Q: The target is a DUF3168 domain-containing protein from Lactobacillus: MIFADQKVYSALANNEKLTKAMADMQTNSTDEDMIFNFDIPEEYQGNKYAPIIRVNYIGNKYRSSDDDGAYTKPRVCVSLWTKTFSQGTKLLPIILDALKGIGFYRYADSHTKDPDTADQPNKQLYMFQLYVNGIIFEEEE

The starting binder is an antibody Fv, numbered sequentially along each chain: VH: EVKLVESGGGLVAPGGSLKLSCAASGFEINYYPMSWVRQTPEKRLEWVAYISKKEGKPYYPDTVKGRFTISRDNAKNTLYLQMSSLKSEDTAIYYCIRFQNAQNYWGQGTTLTVSS VL: DVLMTQTPLSLPVSLGDQASISCRSSQTLLSSKGYQYFEWYLQKPGQSPKLLIYRVSYLASGVPDRFSGSGSGTDFTLKISRVEAEDLGVYYCFQRQGHRGTFGGGTKLEIK

Modelled complex:
């Protein structure tokens, strides 16, 4: 069984436009793309390696129709941390385009200064969250 | 489309030198870590060189350290492997690889034979 | 110096059989929070190796879902639910920790 967050993670991690744009914004050397499913590893937490993306599964709703098909409507949260607000506004369209390509669409979003860093100008992060859903038919192979 | 095309393989005597090239297209080579992996006649796969993205820091296993040099030319979008002090155990197909978290890309390979 | 040991070295099957291939590392592949840079490759005759599975269990693009990967730490398994002719070839496991990578010795999946 493949959960929707795995599909979203793969679509983002394989997106060259996204990974190139993130690499152009990074000031510290790393060969990792800073795109994670579930949790961000401790060694990459903080502002040193931003921009950072985290993908989390929210939930799934089973839906059936009066025809033969059963389907699910999974919800996924994509969180993005950036050093500047402008970096976030440049990356979000690229993320949304990648997700549209696999049939996932934004239904809500938010942004804020990361409260853990709001009073520390050289460590400040901005946090953006995209809430997306898609449709998965269970009998597809 | 991402393509990697290796060239420069051939027959070399023991102790000799050879430079392999990997022409990259469909992406900019300095945005990805890259590597050389070889496949011996016994079908074993061995990592032999790695170069980091952007900074271009090279890394090698002990088996080739001091004899092999990985480098790249960003303007030509080309990865290189300079090999010296070649031994018969260096006989292999050499593959150029672009790393990415979710999918790696391999070239078709170029063959080095080290034989008297 | 991470050693990757694959078993079996050869796996004869009939088409439609279930197949299972094991790979054991000499040291744990866990990074913080369970990230494991562990992959499976298939090399068909006359071709370069092609990625099947990355990060233990994620299917690469275009790989059919009859393939599955599992494991953690030192023990990893590739399963094929129903072997097809196109699945024949040599399977390699691969790990990397940063810039260092090692391959398993290979498992040949072949017709009985």
């Amino acid at each position: 069984m493949i959960f929707a967050d795995q599909k979203v993670y793969s679509a983002l991690a394989n997106n060259e436009k996204l990974t190139k744009a993130m690499a152009d914004m990074q000031t510290n050397s790393t060969d990792e793309d800073m795109i994670f499913n579930f949790d961000i590893p401790e060694e990459y937490q903080g502002n040193k390696y931003a921009p950072i993306i985290r993908v989390n599964y929210i939930g799934n709703k089973y839906r059936s129709s009066d025809d033969d098909g059963a389907y699910t409507k999974p919800r996924v949260c994509v969180s993005l941390w950036t050093k500047t607000f402008s970096q976030g506004t440049k990356l979000l369209p690229i993320i949304l385009d990648a997700l549209k390509g696999i049939g996932f669409y934004r239904y809500a979003d938010s942004h804020t200064k990361d409260p853990d860093t709001a009073d520390q100008p050289n460590k400040q992060l901005y946090m953006f969250q995209l809430y997306v859903n898609g449709i998965i038919f269970e009998e597809e192979e | 489309e991402v393509k990697l095309v290796e060239s420069g393989g051939g027959l070399v005597a023991p102790g000799g030198s050879l430079k392999l090239s990997c022409a990259a297209s469909g992406f900019e080579i300095n945005y990805y870590p890259m590597s050389w992996v070889r496949q011996t006649p016994e079908k074993r796969l061995e990592w032999v060189a790695y170069i980091s993205k952007k900074e271009g820091k090279p890394y090698y296993p002990d088996t080739v350290k001091g004899r092999f040099t990985i480098s790249r030319d960003n303007a030509k979008n080309t990865l290189y492997l300079q090999m010296s002090s070649l031994k018969s155990e260096d006989t292999a197909i050499y593959y150029c690889i672009r790393f990415q978290n979710a999918q790696n890309y391999w070239g078709q390979g170029t063959t080095l034979t080290v034989s008297s | 110096d991470v050693l990757m040991t694959q078993t079996p070295l050869s796996l004869p099957v009939s088409l439609g059989d279930q197949a299972s291939i094991s790979c054991r590392s000499s040291q744990t592949l866990l990074s913080s929070k369970g990230y494991q840079y562990f992959e499976w490759y298939l090399q068909k005759p006359g071709q370069s190796p092609k990625l099947l599975i990355y990060r233990v269990s994620y299917l690469a693009s275009g790989v059919p879902d009859r393939f599955s990967g599992s494991g953690s730490g030192t023990d990893f398994t590739l399963k094929i639910s129903r072997v097809e002719a196109e699945d024949l070839g040599v399977y390699y496991c691969f790990q990397r920790q940063g810039h260092r990578g090692t391959f398993g010795g290979g498992t040949k999946l072949e017709i009985k």

How does it sit?

A: The structures here are modeled, so every effect on binding is a prediction rather than a measurement. Heavy E28, Y31 and R98 meet the target helix spanning E16 to D24, while heavy P33, Y50 and K53 gather around D31 in an acidic target loop. Light Y37 and R96 reach E32 in that loop, and light Y54, R55 and Y58 cover the helix around target Y9.

Q: Light S32 grazes target E42, and light R55 lies against target Y9 and hydrogen-bonds to it. Tighter or looser binding after light S to D at position 32 and R to K at position 55?

A: Neither, really, in the prediction. Light K55 keeps the hydrogen bond and light Y54 takes up the packing, which may compensate. Light D32 makes no lasting contact. The start remains the working design.

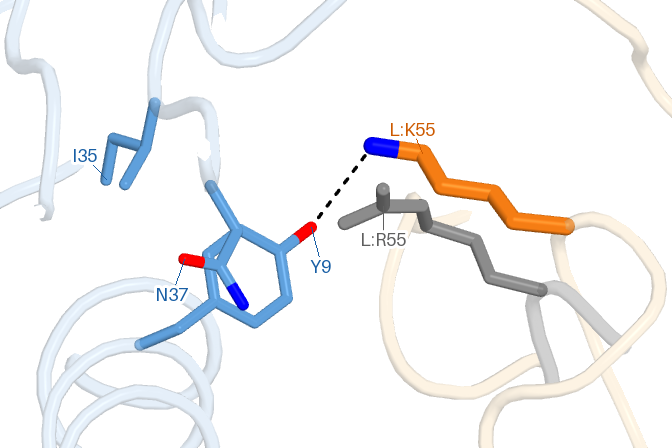
Light R to K at position 55, with the old side chain gray, the new one orange, and target Y9, I35 and N37 blue. The close-ups each come from a single predicted structure, whose polar contacts are dashed; the discussion ignores those that don't recur across predictions.

Q: Light Y54, in the framework, hydrogen-bonds to target S10. Tell me if Y to F at position 54 compromises binding.

A: No, predicted binding is intact. The bond goes with the hydroxyl, but the ring rests on target Y9, perhaps offsetting the loss. The replacement is not kept.

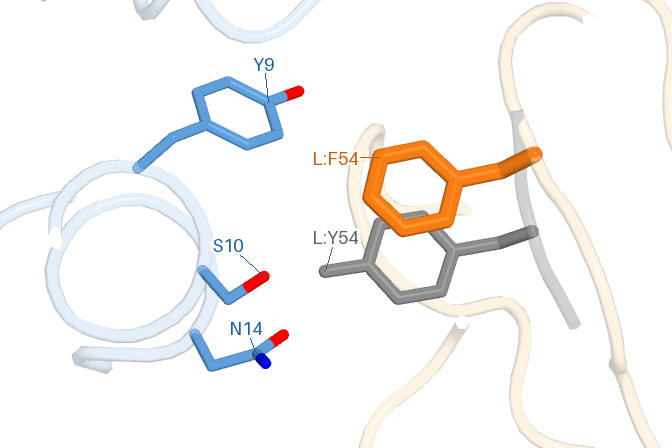
Light Y to F at position 54, with target Y9, S10 and N14.

Q: Light Y37 packs against target E32 and hydrogen-bonds to it, as light R55 does with target Y9. Are Y to H at position 37 and R to Y at position 55 likely to hurt the interaction?

A: No, it probably stays the same. Histidine preserves the bond to target E32 and tyrosine the packing on target Y9, which apparently suffices. Neither carries forward.

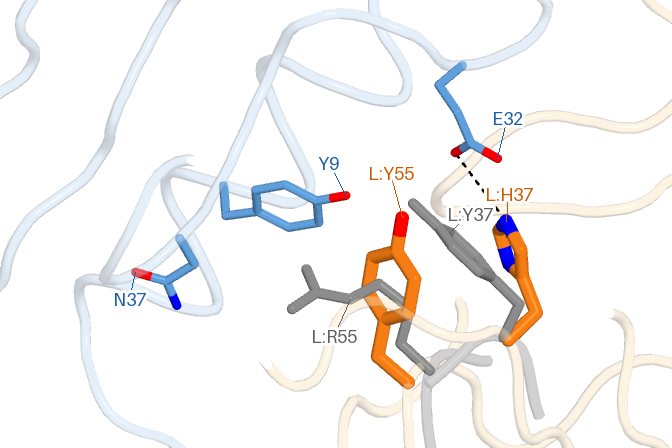
Light Y to H at position 37 and R to Y at position 55, with target Y9, E32 and N37.

Q: Heavy Y31, in CDR-H1, lies across target K20, A23 and D24, hydrogen-bonding to D24. How does Y to T at position 31 change affinity?

A: It probably lowers it, so tyrosine stays. Threonine reaches only target K20 and seems too short to span the helix. Contacts shift elsewhere too: heavy Y32 gains a bond to target T19, while heavy K53 loses its salt bridge to target D33.

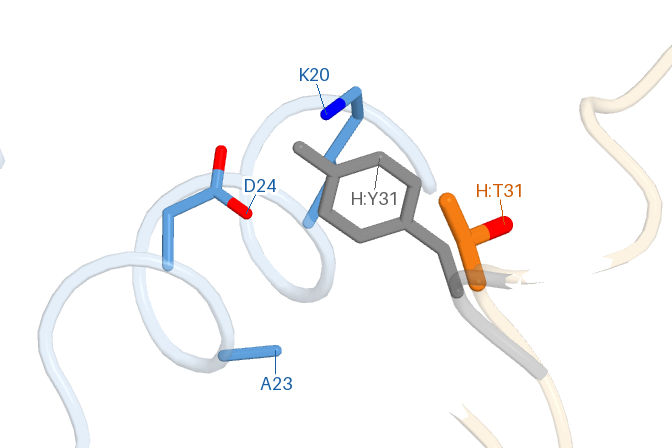
Heavy Y to T at position 31, with target K20, A23 and D24.

Q: Heavy F27 just brushes target E16. Tighter or looser after F to W at position 27?

A: Predicted binding is about the same. Tryptophan also only brushes target E16, suggesting a peripheral position, and some added light-chain packing brings no clear benefit. The working design stands.

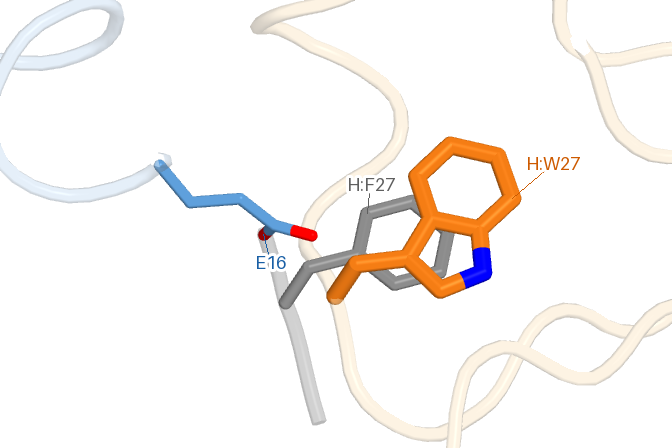
Heavy F to W at position 27, with target E16.

Q: Back to heavy Y31, on target K20, A23 and D24. Tell me if Y to K at position 31 compromises binding.

A: Yes, severely, in the prediction, and it is dropped. No reliable binding arrangement emerges, so new contacts are unknown. Losing the ring and putting a positive charge near target K20 could both contribute.

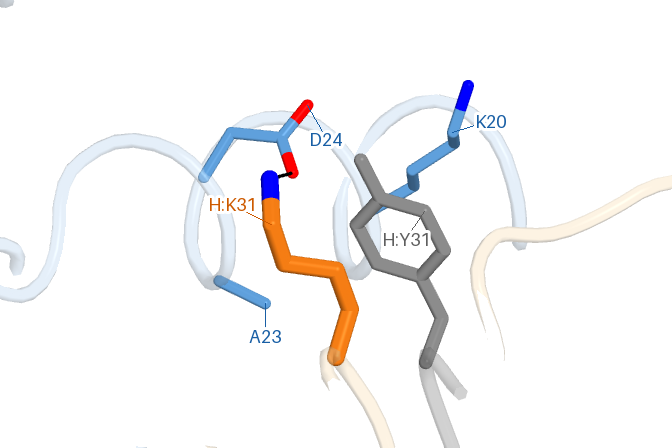
Heavy Y to K at position 31, with target K20, A23 and D24.

Q: Light Y58, in CDR-L2, touches target Q6 and Y9 and hydrogen-bonds to target N37. Is Y to F at position 58 likely to hurt?

A: No, the interaction probably holds steady. Phenylalanine settles against target Q6 and N37, so the hydroxyl appears dispensable. The working design keeps tyrosine.

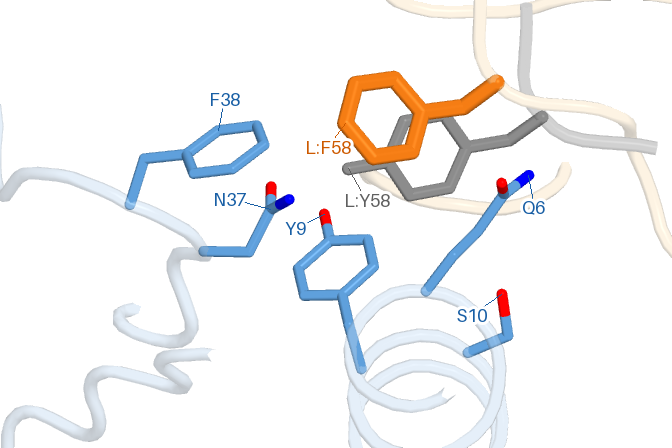
Light Y to F at position 58, with target Q6, Y9 and N37.

Q: Heavy K53, in CDR-H2, holds target D31 through packing and a backbone hydrogen bond, and forms a salt bridge with target D33. How does K to R at position 53 change affinity?

A: It probably raises it. Arginine retains those contacts and adds hydrogen bonds to the backbone of target T30 and E32. Its broad guanidinium group likely engages more of the acidic loop with the same charge. This becomes the working design.

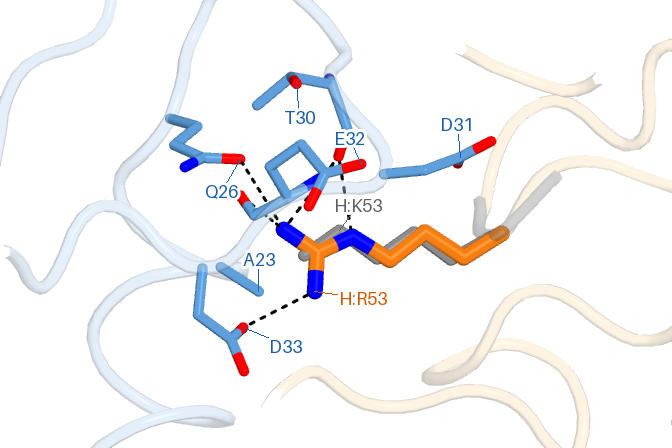
Heavy K to R at position 53, with target T30, D31, E32 and D33.

Q: Light G34 has no stable contact, while light Y54 now touches target Y9 and bonds to target S10. Tighter or looser after G to R at position 34 and Y to N at position 54?

A: Neither, as modeled. Both new residues lack a steady partner, which suggests the contacts of light Y54 are not essential. The pair is set aside.

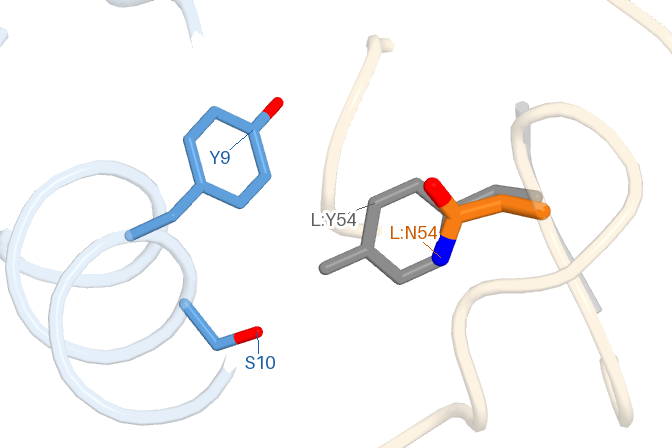
Light Y to N at position 54, with target Y9 and S10.

Q: Heavy Y31 meets target K20 and D24, and light Y54 meets target Y9 and S10. Tell me if heavy Y to P at position 31 with light Y to R at position 54 compromises binding.

A: Yes, predicted binding suffers greatly, and neither is kept. The complex is too uncertain to read. Earlier designs cast suspicion on losing heavy Y31, but this pair does not separate the causes.

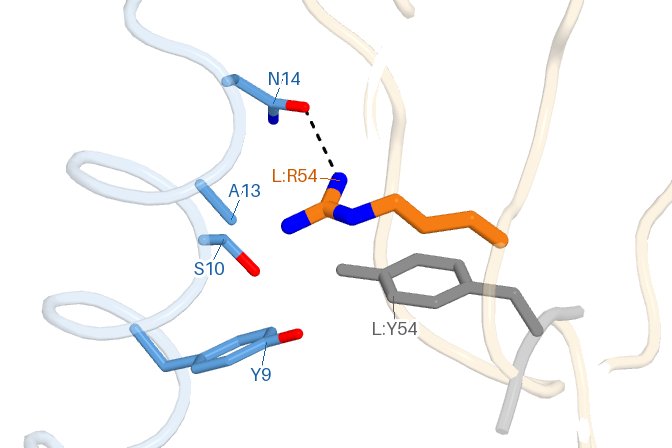
Light Y to R at position 54, with target Y9, S10, A13 and N14.

Q: Light Y35, in CDR-L1, rests on target F36 and P41 and bonds to the backbone of target N37 and D39. Light R55 bonds to target Y9. Are Y to N at position 35 and R to M at position 55 likely to hurt?

A: No, they should actually help, and both join the working design. Light N35 still touches target F36 and hydrogen-bonds to target Y9, E32 and the I35 backbone, while light M55 packs against target Y9. This network may outweigh a lost salt bridge between light R96 and target E32, though neither replacement can be credited alone.

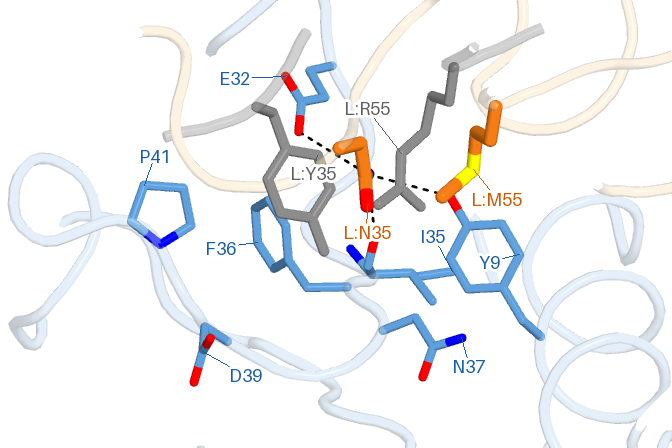
Light Y to N at position 35 and R to M at position 55, with target Y9, E32, I35 and F36.

Q: Heavy E28 forms a salt bridge with target K20, and heavy Y31 covers target K20, A23 and D24. How do E to R at position 28 and Y to H at position 31 change affinity?

A: They probably lower it sharply, and both are discarded. No trustworthy pose results. Arginine may repel target K20, and histidine may cover the helix less well.

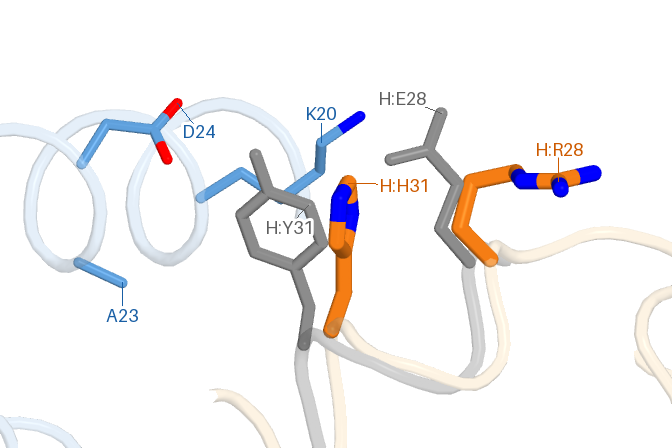
Heavy E to R at position 28 and Y to H at position 31, overlaid on the earlier design's pose, with target K20, A23 and D24.

Q: Heavy A102, in CDR-H3, sits against target A13. Tighter or looser after A to T at position 102?

A: Looser, by prediction. Threonine touches and hydrogen-bonds to target N14, but the bonds from heavy N101 to target Y9 and light N35 to target E32 disappear. The branched side chain may displace its neighbors. Alanine stays.

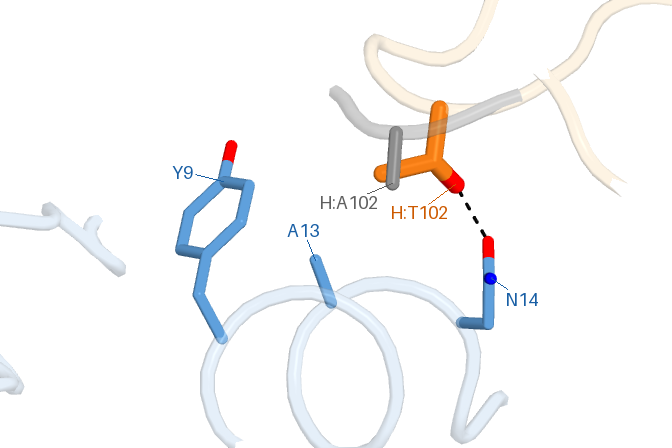
Heavy A to T at position 102, with target Y9, A13 and N14.

Q: Heavy P33 presses on target D31, and heavy Q103 skims target N14. Tell me if P to F at position 33 with Q to K at position 103 compromises binding.

A: Yes, the predicted loss is large, so the working design stands. Phenylalanine still meets target D31 and lysine packs against target N14. Light N35 loses its bond to target E32, but other contacts form, leaving the size of the drop unexplained.

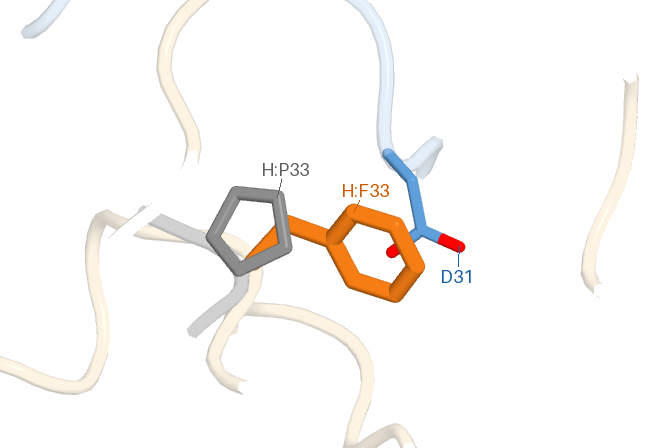
Heavy P to F at position 33, with target D31.

Q: Heavy K54 touches target A23 and bonds to its backbone, and light M55 lies on target Y9. Are heavy K to Y at position 54 and light M to I at position 55 likely to hurt?

A: Yes, they likely hurt a great deal. Both keep their packing partners, but the backbone bond vanishes, heavy Y31 lets go of target D24, and heavy R98 loses its salt bridge to target E16. A loosened hold on that helix is a plausible cause. Neither is adopted.

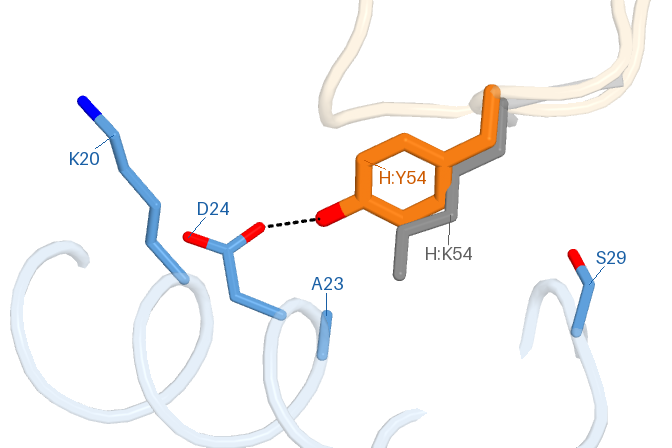
Heavy K to Y at position 54, with target K20, A23, D24 and S29.

Q: Light S32 has no persistent target contact in the working design. How does S to G at position 32 change affinity?

A: It probably raises it, and the replacement is kept. Glycine has no steady partner either, so contacts do not explain the gain. It might let CDR-L1 bend more comfortably.

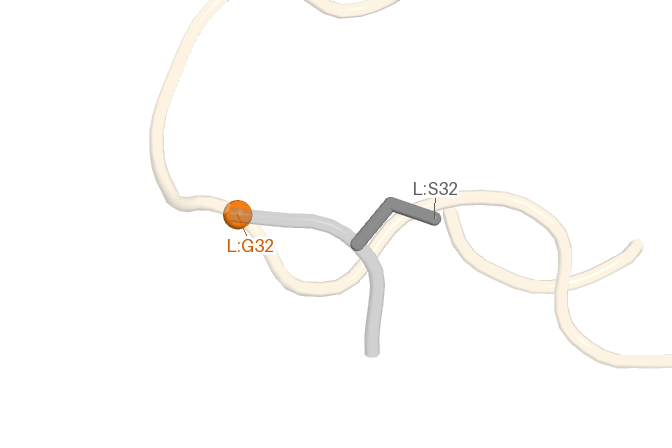
Light S to G at position 32, with the old binder overlaid on the new pose and no target residue near enough to draw.

Q: Which design comes out best overall?

A: The one combining heavy R53 with light G32, N35 and M55. Its interface is modeled with confidence, and it is predicted to bind far better than the start: VH: EVKLVESGGGLVAPGGSLKLSCAASGFEINYYPMSWVRQTPEKRLEWVAYISRKEGKPYYPDTVKGRFTISRDNAKNTLYLQMSSLKSEDTAIYYCIRFQNAQNYWGQGTTLTVSS VL: DVLMTQTPLSLPVSLGDQASISCRSSQTLLSGKGNQYFEWYLQKPGQSPKLLIYMVSYLASGVPDRFSGSGSGTDFTLKISRVEAEDLGVYYCFQRQGHRGTFGGGTKLEIK

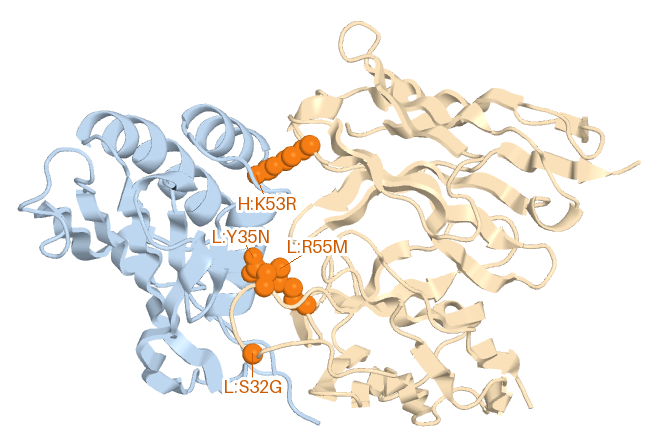
The whole final complex, with the target pale blue, the binder pale orange, and side chains that differ from the start as orange spheres.

Q: What does this target want from a binder?

A: The predictions favor hydrogen-bond donors around the target's acidic D31 to D33 loop, notably arginine at heavy 53, alongside heavy Y50 and light Y37. Along the target helix from E16 to D24, they favor tyrosine at heavy 31, supported by charged heavy E28, K54 and R98. Near target Y9, they favor compact, polar light N35 paired with flexible, hydrophobic light M55. Glycine suits light 32, while light 54 and 58 appear tolerant.

They argue against replacing heavy Y31 or enlarging heavy A102 to threonine. Reversing the charge at heavy 28 and placing aromatics at heavy 33 or 54 also look risky, though each appears only alongside another replacement.